Nanobody substitutions against 4-hydroxy-2-oxoglutarate aldolase

The surface this nanobody covers on the 4-hydroxy-2-oxoglutarate aldolase of Cytobacillus firmus consists of a helix, a neighbouring strand and the loops beside them. It is largely nonpolar, with acidic residues around its edges. Nothing here is measured: the structures are computed, and each effect rests on how a structure prediction model scores the interface.

Target sequence, possibly one domain of the enzyme: MQAVDFIKAQVIVAVIREATAENIVPIASALYDGGVKVLEVTAETPGVMAMIEKVRVELGDKVLVGAGTVLGPETARAAIMAGSQFIVSPSLNN

Starting nanobody: QVQLQESGGGLVQAGGSLRLSCAASGSTSSIVAWGWYRQAPGKQREFVAISVLEFINYAGSVKGRFTISRDNAKNTVYLQMNSLEPEDTAVYYCNVKTSTGTYWGQGTQVTVSA

Co-folded model of the target and the binder:
Amino acid sequence: MQAVDFIKAQVIVAVIREATAENIVPIASALYDGGVKVLEVTAETPGVMAMIEKVRVELGDKVLVGAGTVLGPETARAAIMAGSQFIVSPSLNN
Amino acid sequence: QVQLQESGGGLVQAGGSLRLSCAASGSTSSIVAWGWYRQAPGKQREFVAISVLEFINYAGSVKGRFTISRDNAKNTVYLQMNSLEPEDTAVYYCNVKTSTGTYWGQGTQVTVSA
Repeated sequence: MQAVDFIKAQVIVAVIREATAENIVPIASALYDGGVKVLEVTAETPGVMAMIEKVRVELGDKVLVGAGTVLGPETARAAIMAGSQFIVSPSLNN
Repeated sequence: QVQLQESGGGLVQAGGSLRLSCAASGSTSSIVAWGWYRQAPGKQREFVAISVLEFINYAGSVKGRFTISRDNAKNTVYLQMNSLEPEDTAVYYCNVKTSTGTYWGQGTQVTVSA
């Protein structure tokens, strides 16, 4: 299932701003138990790439994890390499 | 290591209310999530309510009737259950997640009579 199709099937996305690499997995597991299966870790969160990797390793297909507030291609590449299944960028307005 | 003690269960008529409490002791500073789950006879344990970071969510069957809340100073989570129905009859379990593990209480019986 493509990430877009998974998000369309889910109503709720949890945007995580205050997690750490030490606690992201139990947080994500609690959200999964509570029916929240799409997680967005904001790219400015310290340790974001490690957190994404841990969620992918520990929770696998249970959750869809991605990076939010991605402002440039270097960060997007890093997030994809960490295992992000989707990237969220702010809209550009001219 | 965290120990959990539920209380507040009992027998109540349909339409009634109960308030469950779950007090945590031990290494409570590591708790990142609080939850309530329930298991009716012959059924799998199911999610009821969760409080994690700033997020609170409920199972669809209890939304609008049940409210989870926390008192961090007392290391206690609550479940206010209003408009109870016979289908809410179950053993209710408190659950916490920490960076090192998941801990369950022993459960408290809630029985809702018609």

Residues are numbered sequentially along each chain, not by an antibody scheme. At the start, the binder's CDR2 reaches from the target helix to the strand at Ala14 to Ile16. Binder Val32 in CDR1 and Lys97 in CDR3 lie against the helix, while framework residues Tyr37 and Phe47 meet its end at target Asp33.

Every substitution is in the binder. Each variant is built on and compared with the baseline, the best design so far, and its substitutions are kept only if it becomes the new baseline.

1. What happens on changing Ile50 to Val? This CDR2 isoleucine rests against Ala30 in the target helix. Predicted affinity is higher, and the variant becomes the baseline. Valine still meets target Ala30, although binder Phe55 loses touch with target Ile16 in this model. The contacts do not explain the gain, but a side chain shorter by one carbon may sit more easily against the helix.

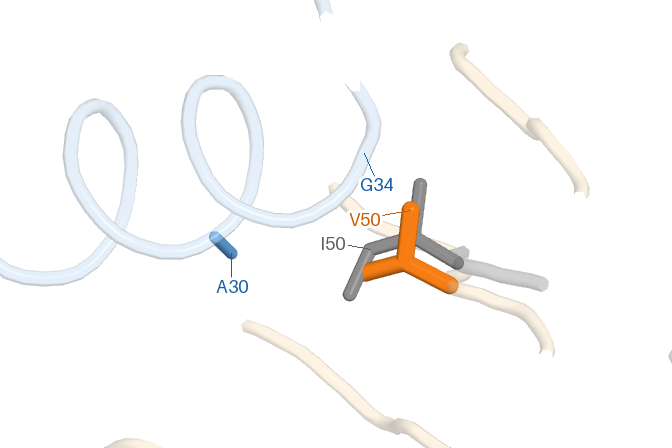
Ile50 to Val beside target Ala30 and Gly34, with the old side chain in gray, the new one in orange and target residues in blue. Each close-up shows one of several predicted models, with close polar atoms joined by dashes; the text goes by what most predictions agree on, which may be fewer bonds.

2. How does the complex respond to Val32 to Asn? The CDR1 valine touches target Asn23, Pro26 and Ile27, where the helix begins. The variant is predicted to bind better and takes over as the baseline. Asparagine stays against target Asn23 and Pro26 but leaves Ile27, and binder Asn57 loses its hydrogen bond to the backbone of target Gly34. A small amide may suit this partly polar edge, though no new hydrogen bond appears to support that idea.

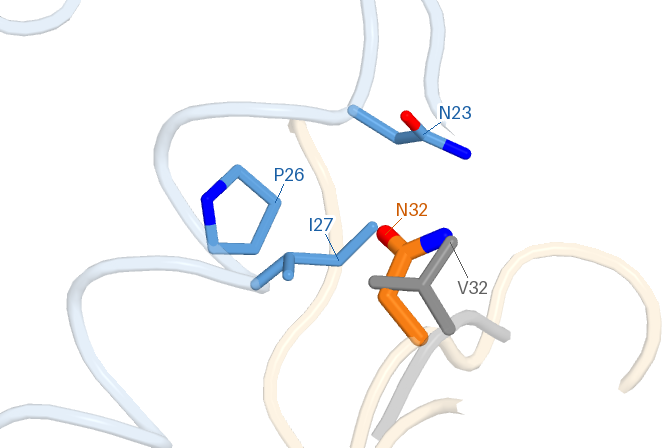
Val32 to Asn, with target Asn23, Pro26 and Ile27.

3. What follows from pairing Asn32 to Ala with Lys97 to Leu? Asn32 touches target Asn23 and Pro26, while Lys97 lies along target Pro26, Ser29 and Ala30 and forms a salt bridge with Asp33. Predicted binding is much weaker. The model cannot place the binder reliably, so there are no new contacts to read. Leucine cannot form a salt bridge and alanine offers little surface, but the effects of the two cannot be separated.

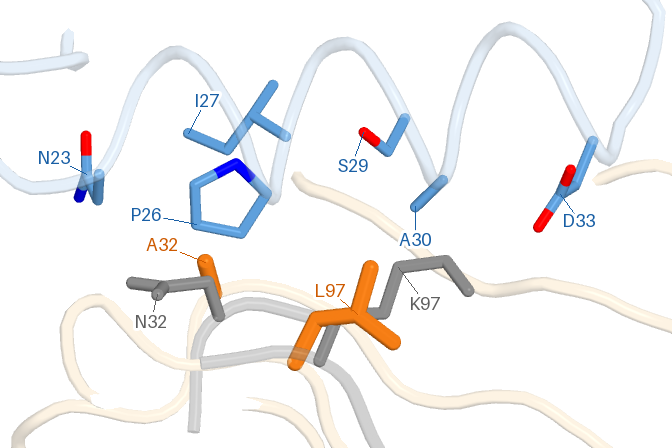
Lys97 to Leu and Asn32 to Ala, with target Asn23, Pro26, Ile27, Ser29, Ala30 and Asp33.

4. Where do Asn57 to Gln and Thr102 to Asn lead together? Asn57 in CDR2 touches target Gly34, and Thr102 in CDR3 has no consistent partner on the target. The modelled interface improves, and both substitutions enter the baseline. Gln57 keeps target Gly34 and extends to Val36 in the following loop, while Asn102 makes no lasting contact. Glutamine's extra methylene plausibly supplies useful reach, but neither substitution is tested alone.

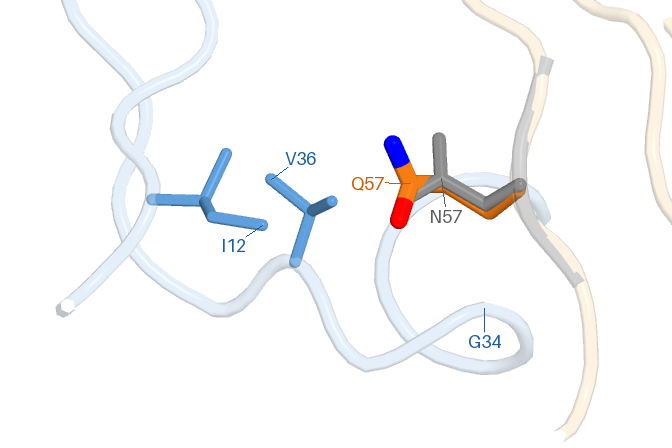
Asn57 to Gln, with target Ile12, Gly34 and Val36.

5. What does Phe55 to Tyr do? In the baseline, this CDR2 ring lies against Ala14 and Ile16 of the target strand and Leu31 of the helix. Predicted affinity is about the same, so phenylalanine stays. Tyrosine retains target Ala14 and Leu31, gives up Ile16 and hydrogen-bonds to the backbone of Val15; binder Ser99 also meets target Glu22. The polar gain may simply offset the lost nonpolar contact.

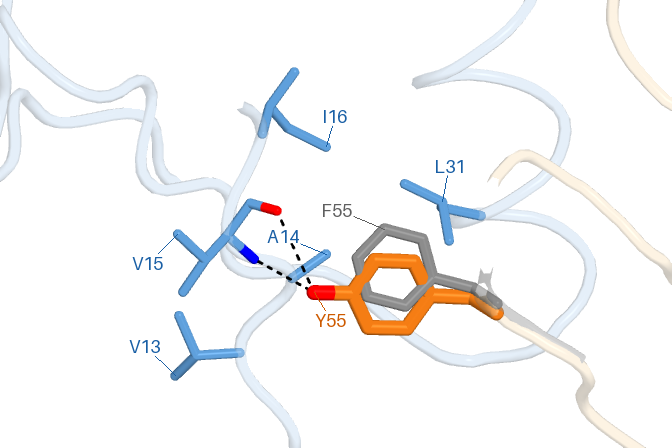
Phe55 to Tyr, with target Ala14, Val15, Ile16 and Leu31.

6. What is the effect of Ser99 to Ala? This CDR3 serine only grazes target Glu22 and Pro26. Predicted binding is essentially unchanged. Alanine is just as peripheral, which suggests that the serine hydroxyl contributes little.

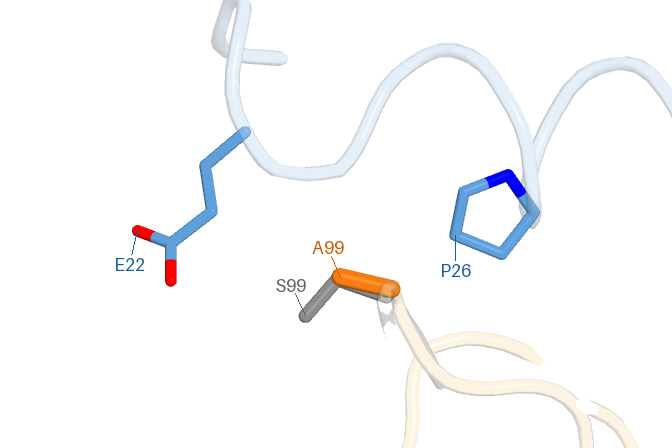
Ser99 to Ala, with target Glu22 and Pro26.

7. How does Thr98 to Ser fare? The threonine, also in CDR3, makes only glancing contact with target Pro26. The variant is predicted to bind about as well as the baseline. Serine brushes the same proline, so the missing methyl group probably does little at the interface.

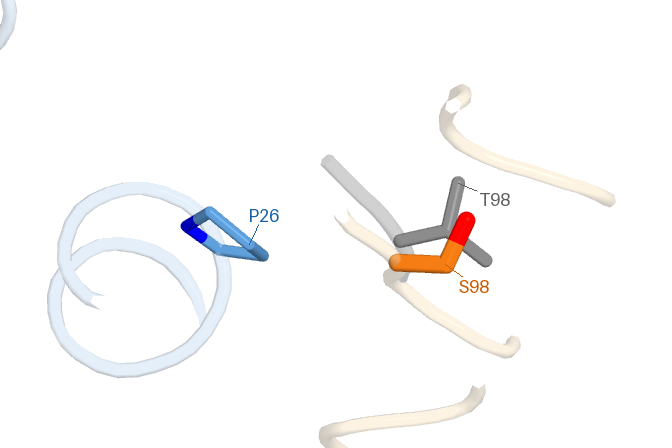
Thr98 to Ser, with target Pro26.

8. What comes of Asn32 to Arg? The asparagine sits against target Asn23 and Pro26. This substitution is predicted to destabilize the complex severely. Arginine touches the same residues, so the contacts alone do not account for the drop. Its long, charged side chain may be hard to accommodate where the compact valine and asparagine both fit, and it gains no salt bridge in return.

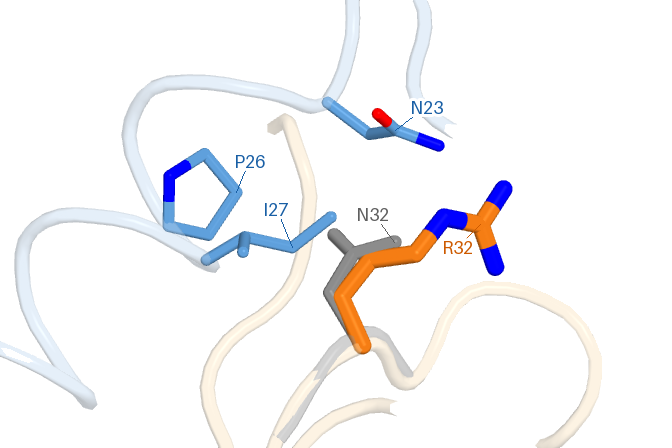
Asn32 to Arg, with target Asn23, Pro26 and Ile27.

9. What results from combining Ala33 to Pro with Leu53 to Ile? Ala33 in CDR1 just reaches target Ala30, and Leu53 in CDR2 lies against the nonpolar target residues Ile16 and Ile27. Predicted affinity is lower. Pro33 now meets target Pro26, Ile27 and Ala30, but Ile53 shifts to target Glu18, and binder Glu54 comes close to that like charge. Binder Ile31 and Ser99 pick up target Asn23 and Glu22 respectively, while binder Asn32 and Val50 lose their partners. The loops appear to settle less favorably, and either substitution could be responsible.

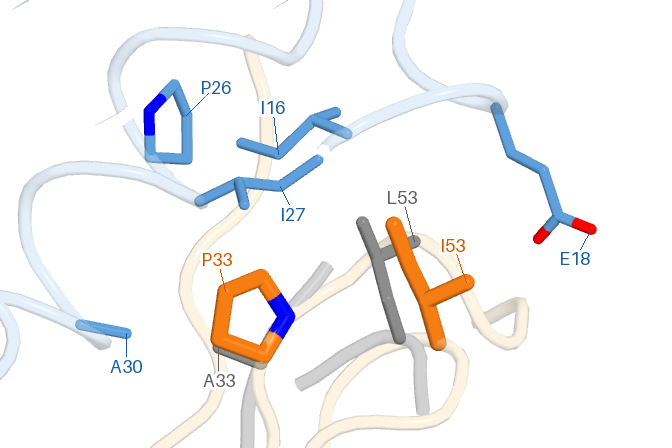
Leu53 to Ile and Ala33 to Pro, with target Ile16, Glu18, Pro26, Ile27 and Ala30.

10. How does the interface take Val50 to Tyr? The valine's partner is target Ala30. The variant is predicted to bind far worse. Tyrosine touches target Asp33 as well as Ala30, but wider contact need not mean better fit. A bulky ring probably crowds a spot where the helix runs close to the binder.

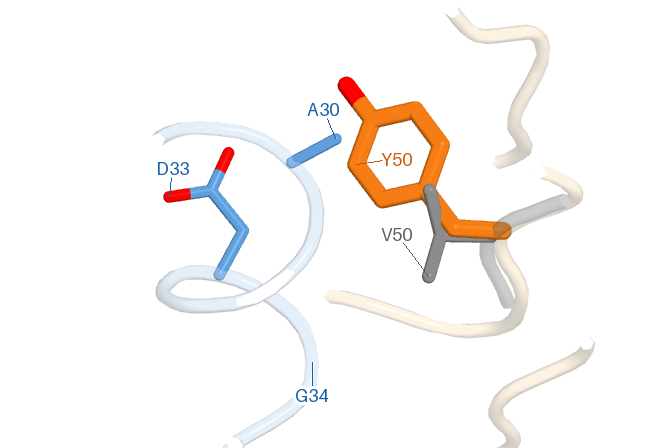
Val50 to Tyr, with target Ala30, Asp33 and Gly34.

11. What happens with Phe55 to Leu? The phenylalanine spans target Ala14, Ile16 and Leu31. The modelled interface deteriorates. Leucine holds on to target Leu31 but loses the strand. Being hydrophobic is apparently not enough here, and an aromatic ring's reach may be needed to bridge helix and strand.

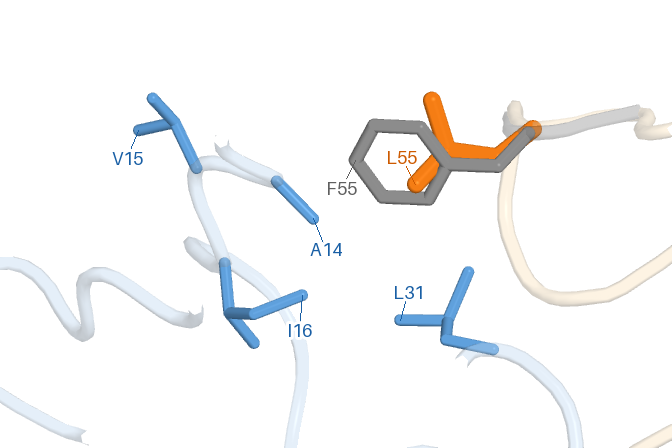
Phe55 to Leu, with target Ala14, Val15, Ile16 and Leu31.

12. What do Asn32 to Tyr and Phe55 to Glu do in combination? Asn32 meets target Asn23 and Pro26, and Phe55 covers target Ala14, Ile16 and Leu31. Predicted affinity is much lower, and the model finds no dependable arrangement for the complex. Glutamate would bring a charge onto a nonpolar patch, and tyrosine may be too large for position 32. Either or both could cause the loss.

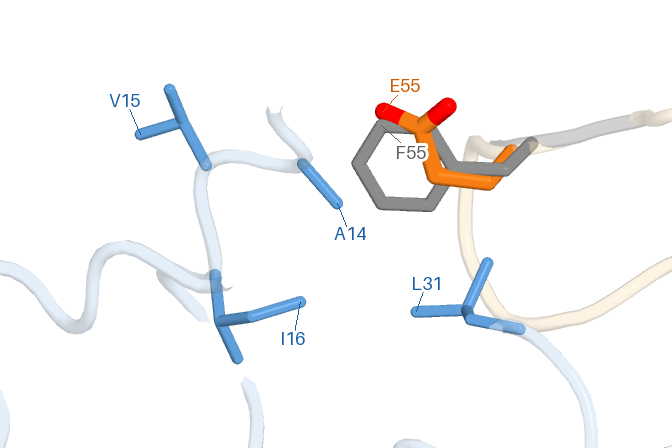
Phe55 to Glu, with target Ala14, Val15, Ile16 and Leu31.

13. How do Val50 to Asn and Thr98 to Trp play out together? Val50 rests on target Ala30, while Thr98 skims target Pro26. Predicted binding is weaker. Asn50 hydrogen-bonds to the backbone of target Ala30, and Trp98 remains marginal. Binder Gln57 trades target Val36 for Leu31 and bonds to the backbones of Leu31 and Gly34, while binder Asn32 loses target Asn23 and Pro26. The new hydrogen bonds may not repay the lost packing, though the cost cannot be assigned to one substitution.

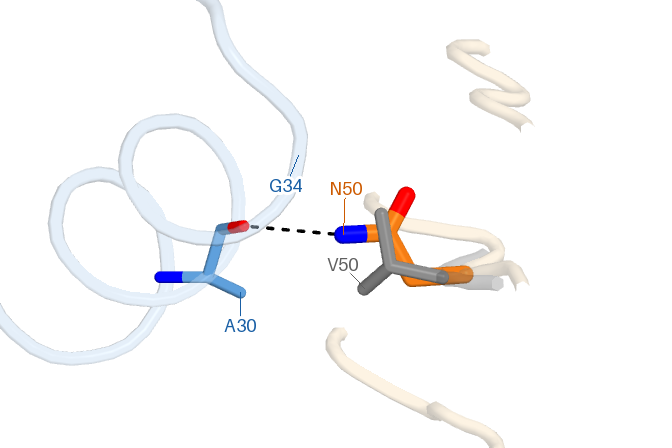
Val50 to Asn, with target Ala30 and Gly34.

14. What is the result of Val50 to Phe with Gln57 to His? Val50 touches target Ala30, and Gln57 touches target Gly34 and Val36. The pair is predicted to destabilize the complex. Phe50 spreads over target Ala30, Leu31, Gly34 and Val36, and His57 stays on Gly34 with a hydrogen bond to its backbone. Meanwhile, binder Val52 loses target Ala30 and Leu31. The phenyl ring may displace this neighbour, in keeping with the crowding suspected for Tyr50, but the histidine's share is unknown.

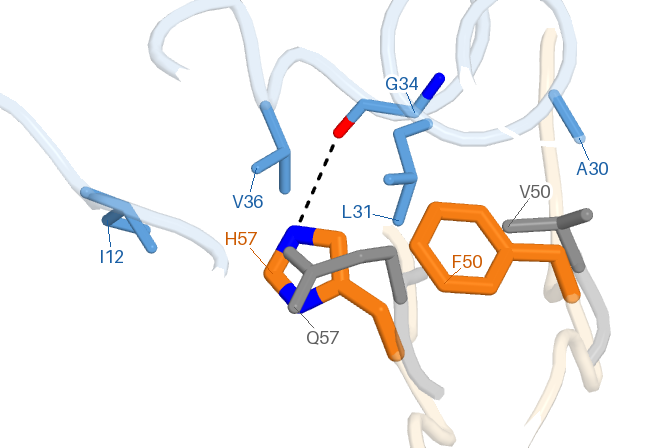
Val50 to Phe and Gln57 to His, with target Ile12, Ala30, Leu31, Gly34 and Val36.

15. What does Lys97 to Phe bring? The lysine runs along target Pro26, Ser29 and Ala30 and pairs its charge with Asp33. The variant is predicted to bind worse. Phenylalanine preserves the packing along the helix but cannot make the salt bridge. Since this is the only substitution, it is good evidence that the charge pair matters, and it may partly explain the result with Leu97.

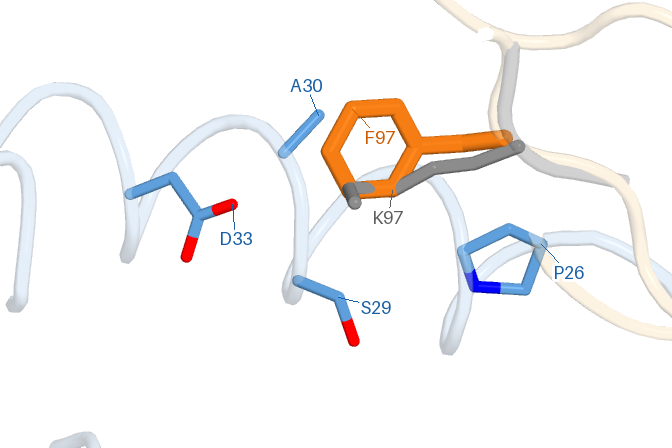
Lys97 to Phe, with target Pro26, Ser29, Ala30 and Asp33.

16. What follows from Phe55 to Gly? The ring contacts target Ala14, Ile16 and Leu31. Predicted affinity is lower. Glycine makes no consistent contact, and CDR2 rearranges: binder Glu54 meets target Ile16 and bonds to the backbone of Glu18, binder Leu53 trades target Ile27 for Glu18, and binder Val52 loses target Ala30. The ring probably helps position the loop as well as covering nonpolar surface.

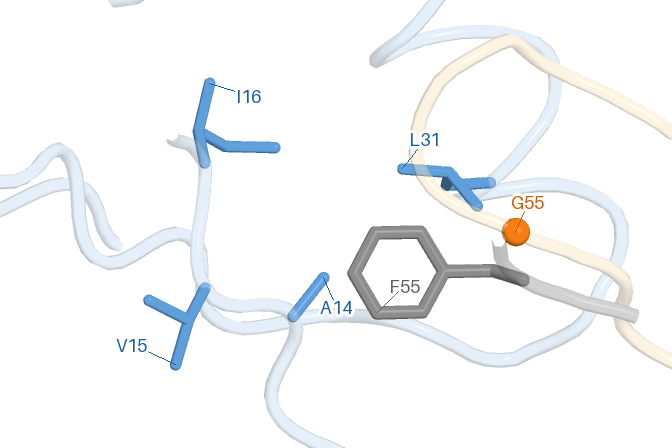
Phe55 to Gly, with target Ala14, Val15, Ile16 and Leu31.

17. How does the complex take Val52 to Phe? This CDR2 valine nestles against Ile27, Ala30 and Leu31 of the target helix. The modelled interface deteriorates sharply. Phenylalanine keeps target Ile27 and Leu31 but not Ala30, and binder Val50, Phe55 and Gln57 lose target Ala30, Leu31 and Val36 respectively. Binder Leu53 and Glu54 approach target Glu18, bringing like charges together, while Gln57 gains a hydrogen bond to the backbone of target Gly34. The ring seems to wedge its neighbours out of place.

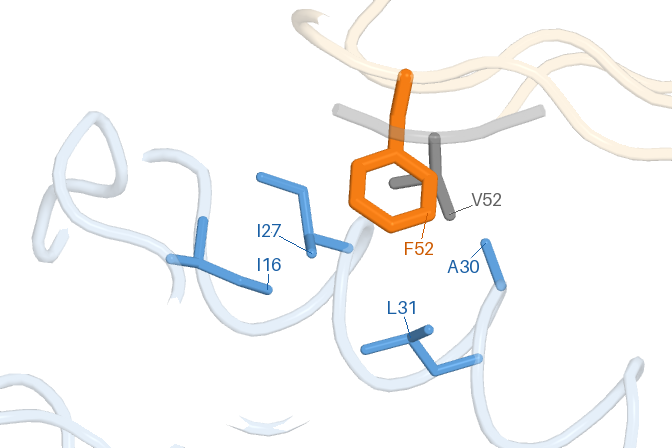
Val52 to Phe, with target Ile16, Ile27, Ala30 and Leu31.

18. What about Val52 to Leu? The valine's partners are again target Ile27, Ala30 and Leu31. Predicted binding is far weaker. Leucine loses target Ile27, and binder Val50 and Gln57 come away from target Ala30 and Gly34 respectively. Leucine is just one carbon larger and branches farther from the backbone, so this site appears very sensitive to size and shape.

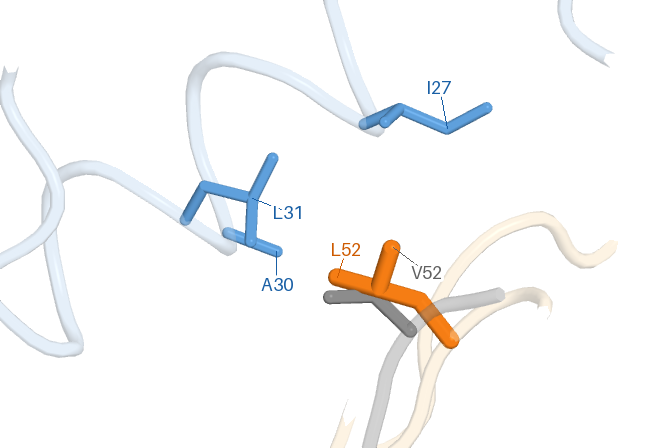
Val52 to Leu, with target Ile27, Ala30 and Leu31.

19. What is the effect of Val52 to Arg? Here a charged residue replaces the valine lying against target Ile27, Ala30 and Leu31. The variant is predicted to bind much worse, and no trustworthy placement of the binder emerges. Arginine probably shares the size problem of phenylalanine and leucine, with the added cost of burying a charge among nonpolar side chains.

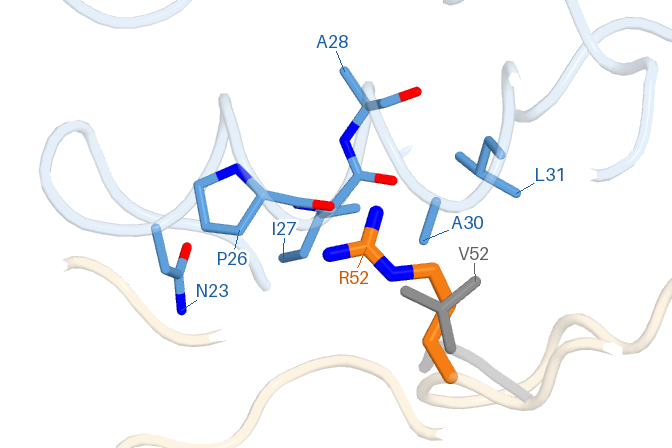
Val52 to Arg, with the variant laid onto the baseline's pose near target Pro26, Ile27, Ala30 and Leu31.

The best design overall is variant 4, which carries Val32 to Asn, Ile50 to Val, Asn57 to Gln and Thr102 to Asn. Its predicted affinity is much higher than that of the starting nanobody, and its interface is modelled with confidence.

Final sequence: QVQLQESGGGLVQAGGSLRLSCAASGSTSSINAWGWYRQAPGKQREFVAVSVLEFIQYAGSVKGRFTISRDNAKNTVYLQMNSLEPEDTAVYYCNVKTSTGNYWGQGTQVTVSA

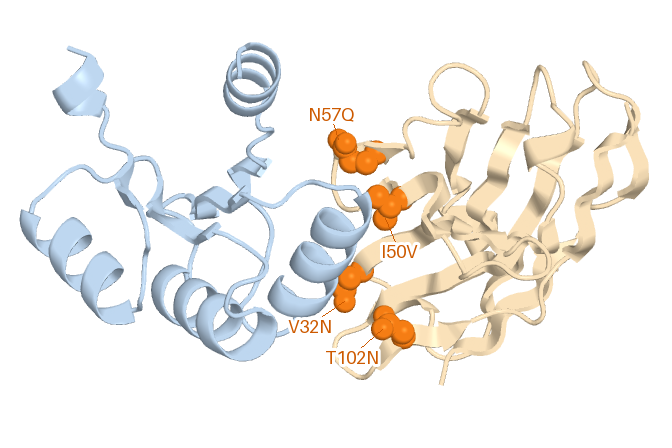
The whole final complex, with the target in pale blue, the binder in pale orange and the side chains that differ from the start as orange spheres.

For this target, the predictions favor compact nonpolar residues against the helix. Binder Val52 fits target Ile27, Ala30 and Leu31, and Val50 sits beside it on Ala30. Toward the strand they favor an aromatic ring at binder position 55, either phenylalanine or tyrosine, with Leu53 retained against target Ile16 and Ile27.

Around that core, the predictions favor a positive charge at binder position 97 to pair with target Asp33, and a small side chain, preferably asparagine, at position 32. Binder Gln57 reaches target Val36, though its benefit is seen only alongside Asn102. Binder Tyr37, which hydrogen-bonds to target Asp33, and Phe47, which lies against target Asp33 and Gly34, also belong to the interface but are never varied. Binder positions 98 and 99 tolerate the small changes tried.

The predictions disfavor enlarging binder position 52, placing a ring at 50 or arginine at 32, and removing the ring at 55 or the charge at 97. Poses that bring binder Glu54 close to target Glu18 also call for caution. In these models, extra contacts or hydrogen bonds do not make up for disturbing the close fit of CDR2 against the helix.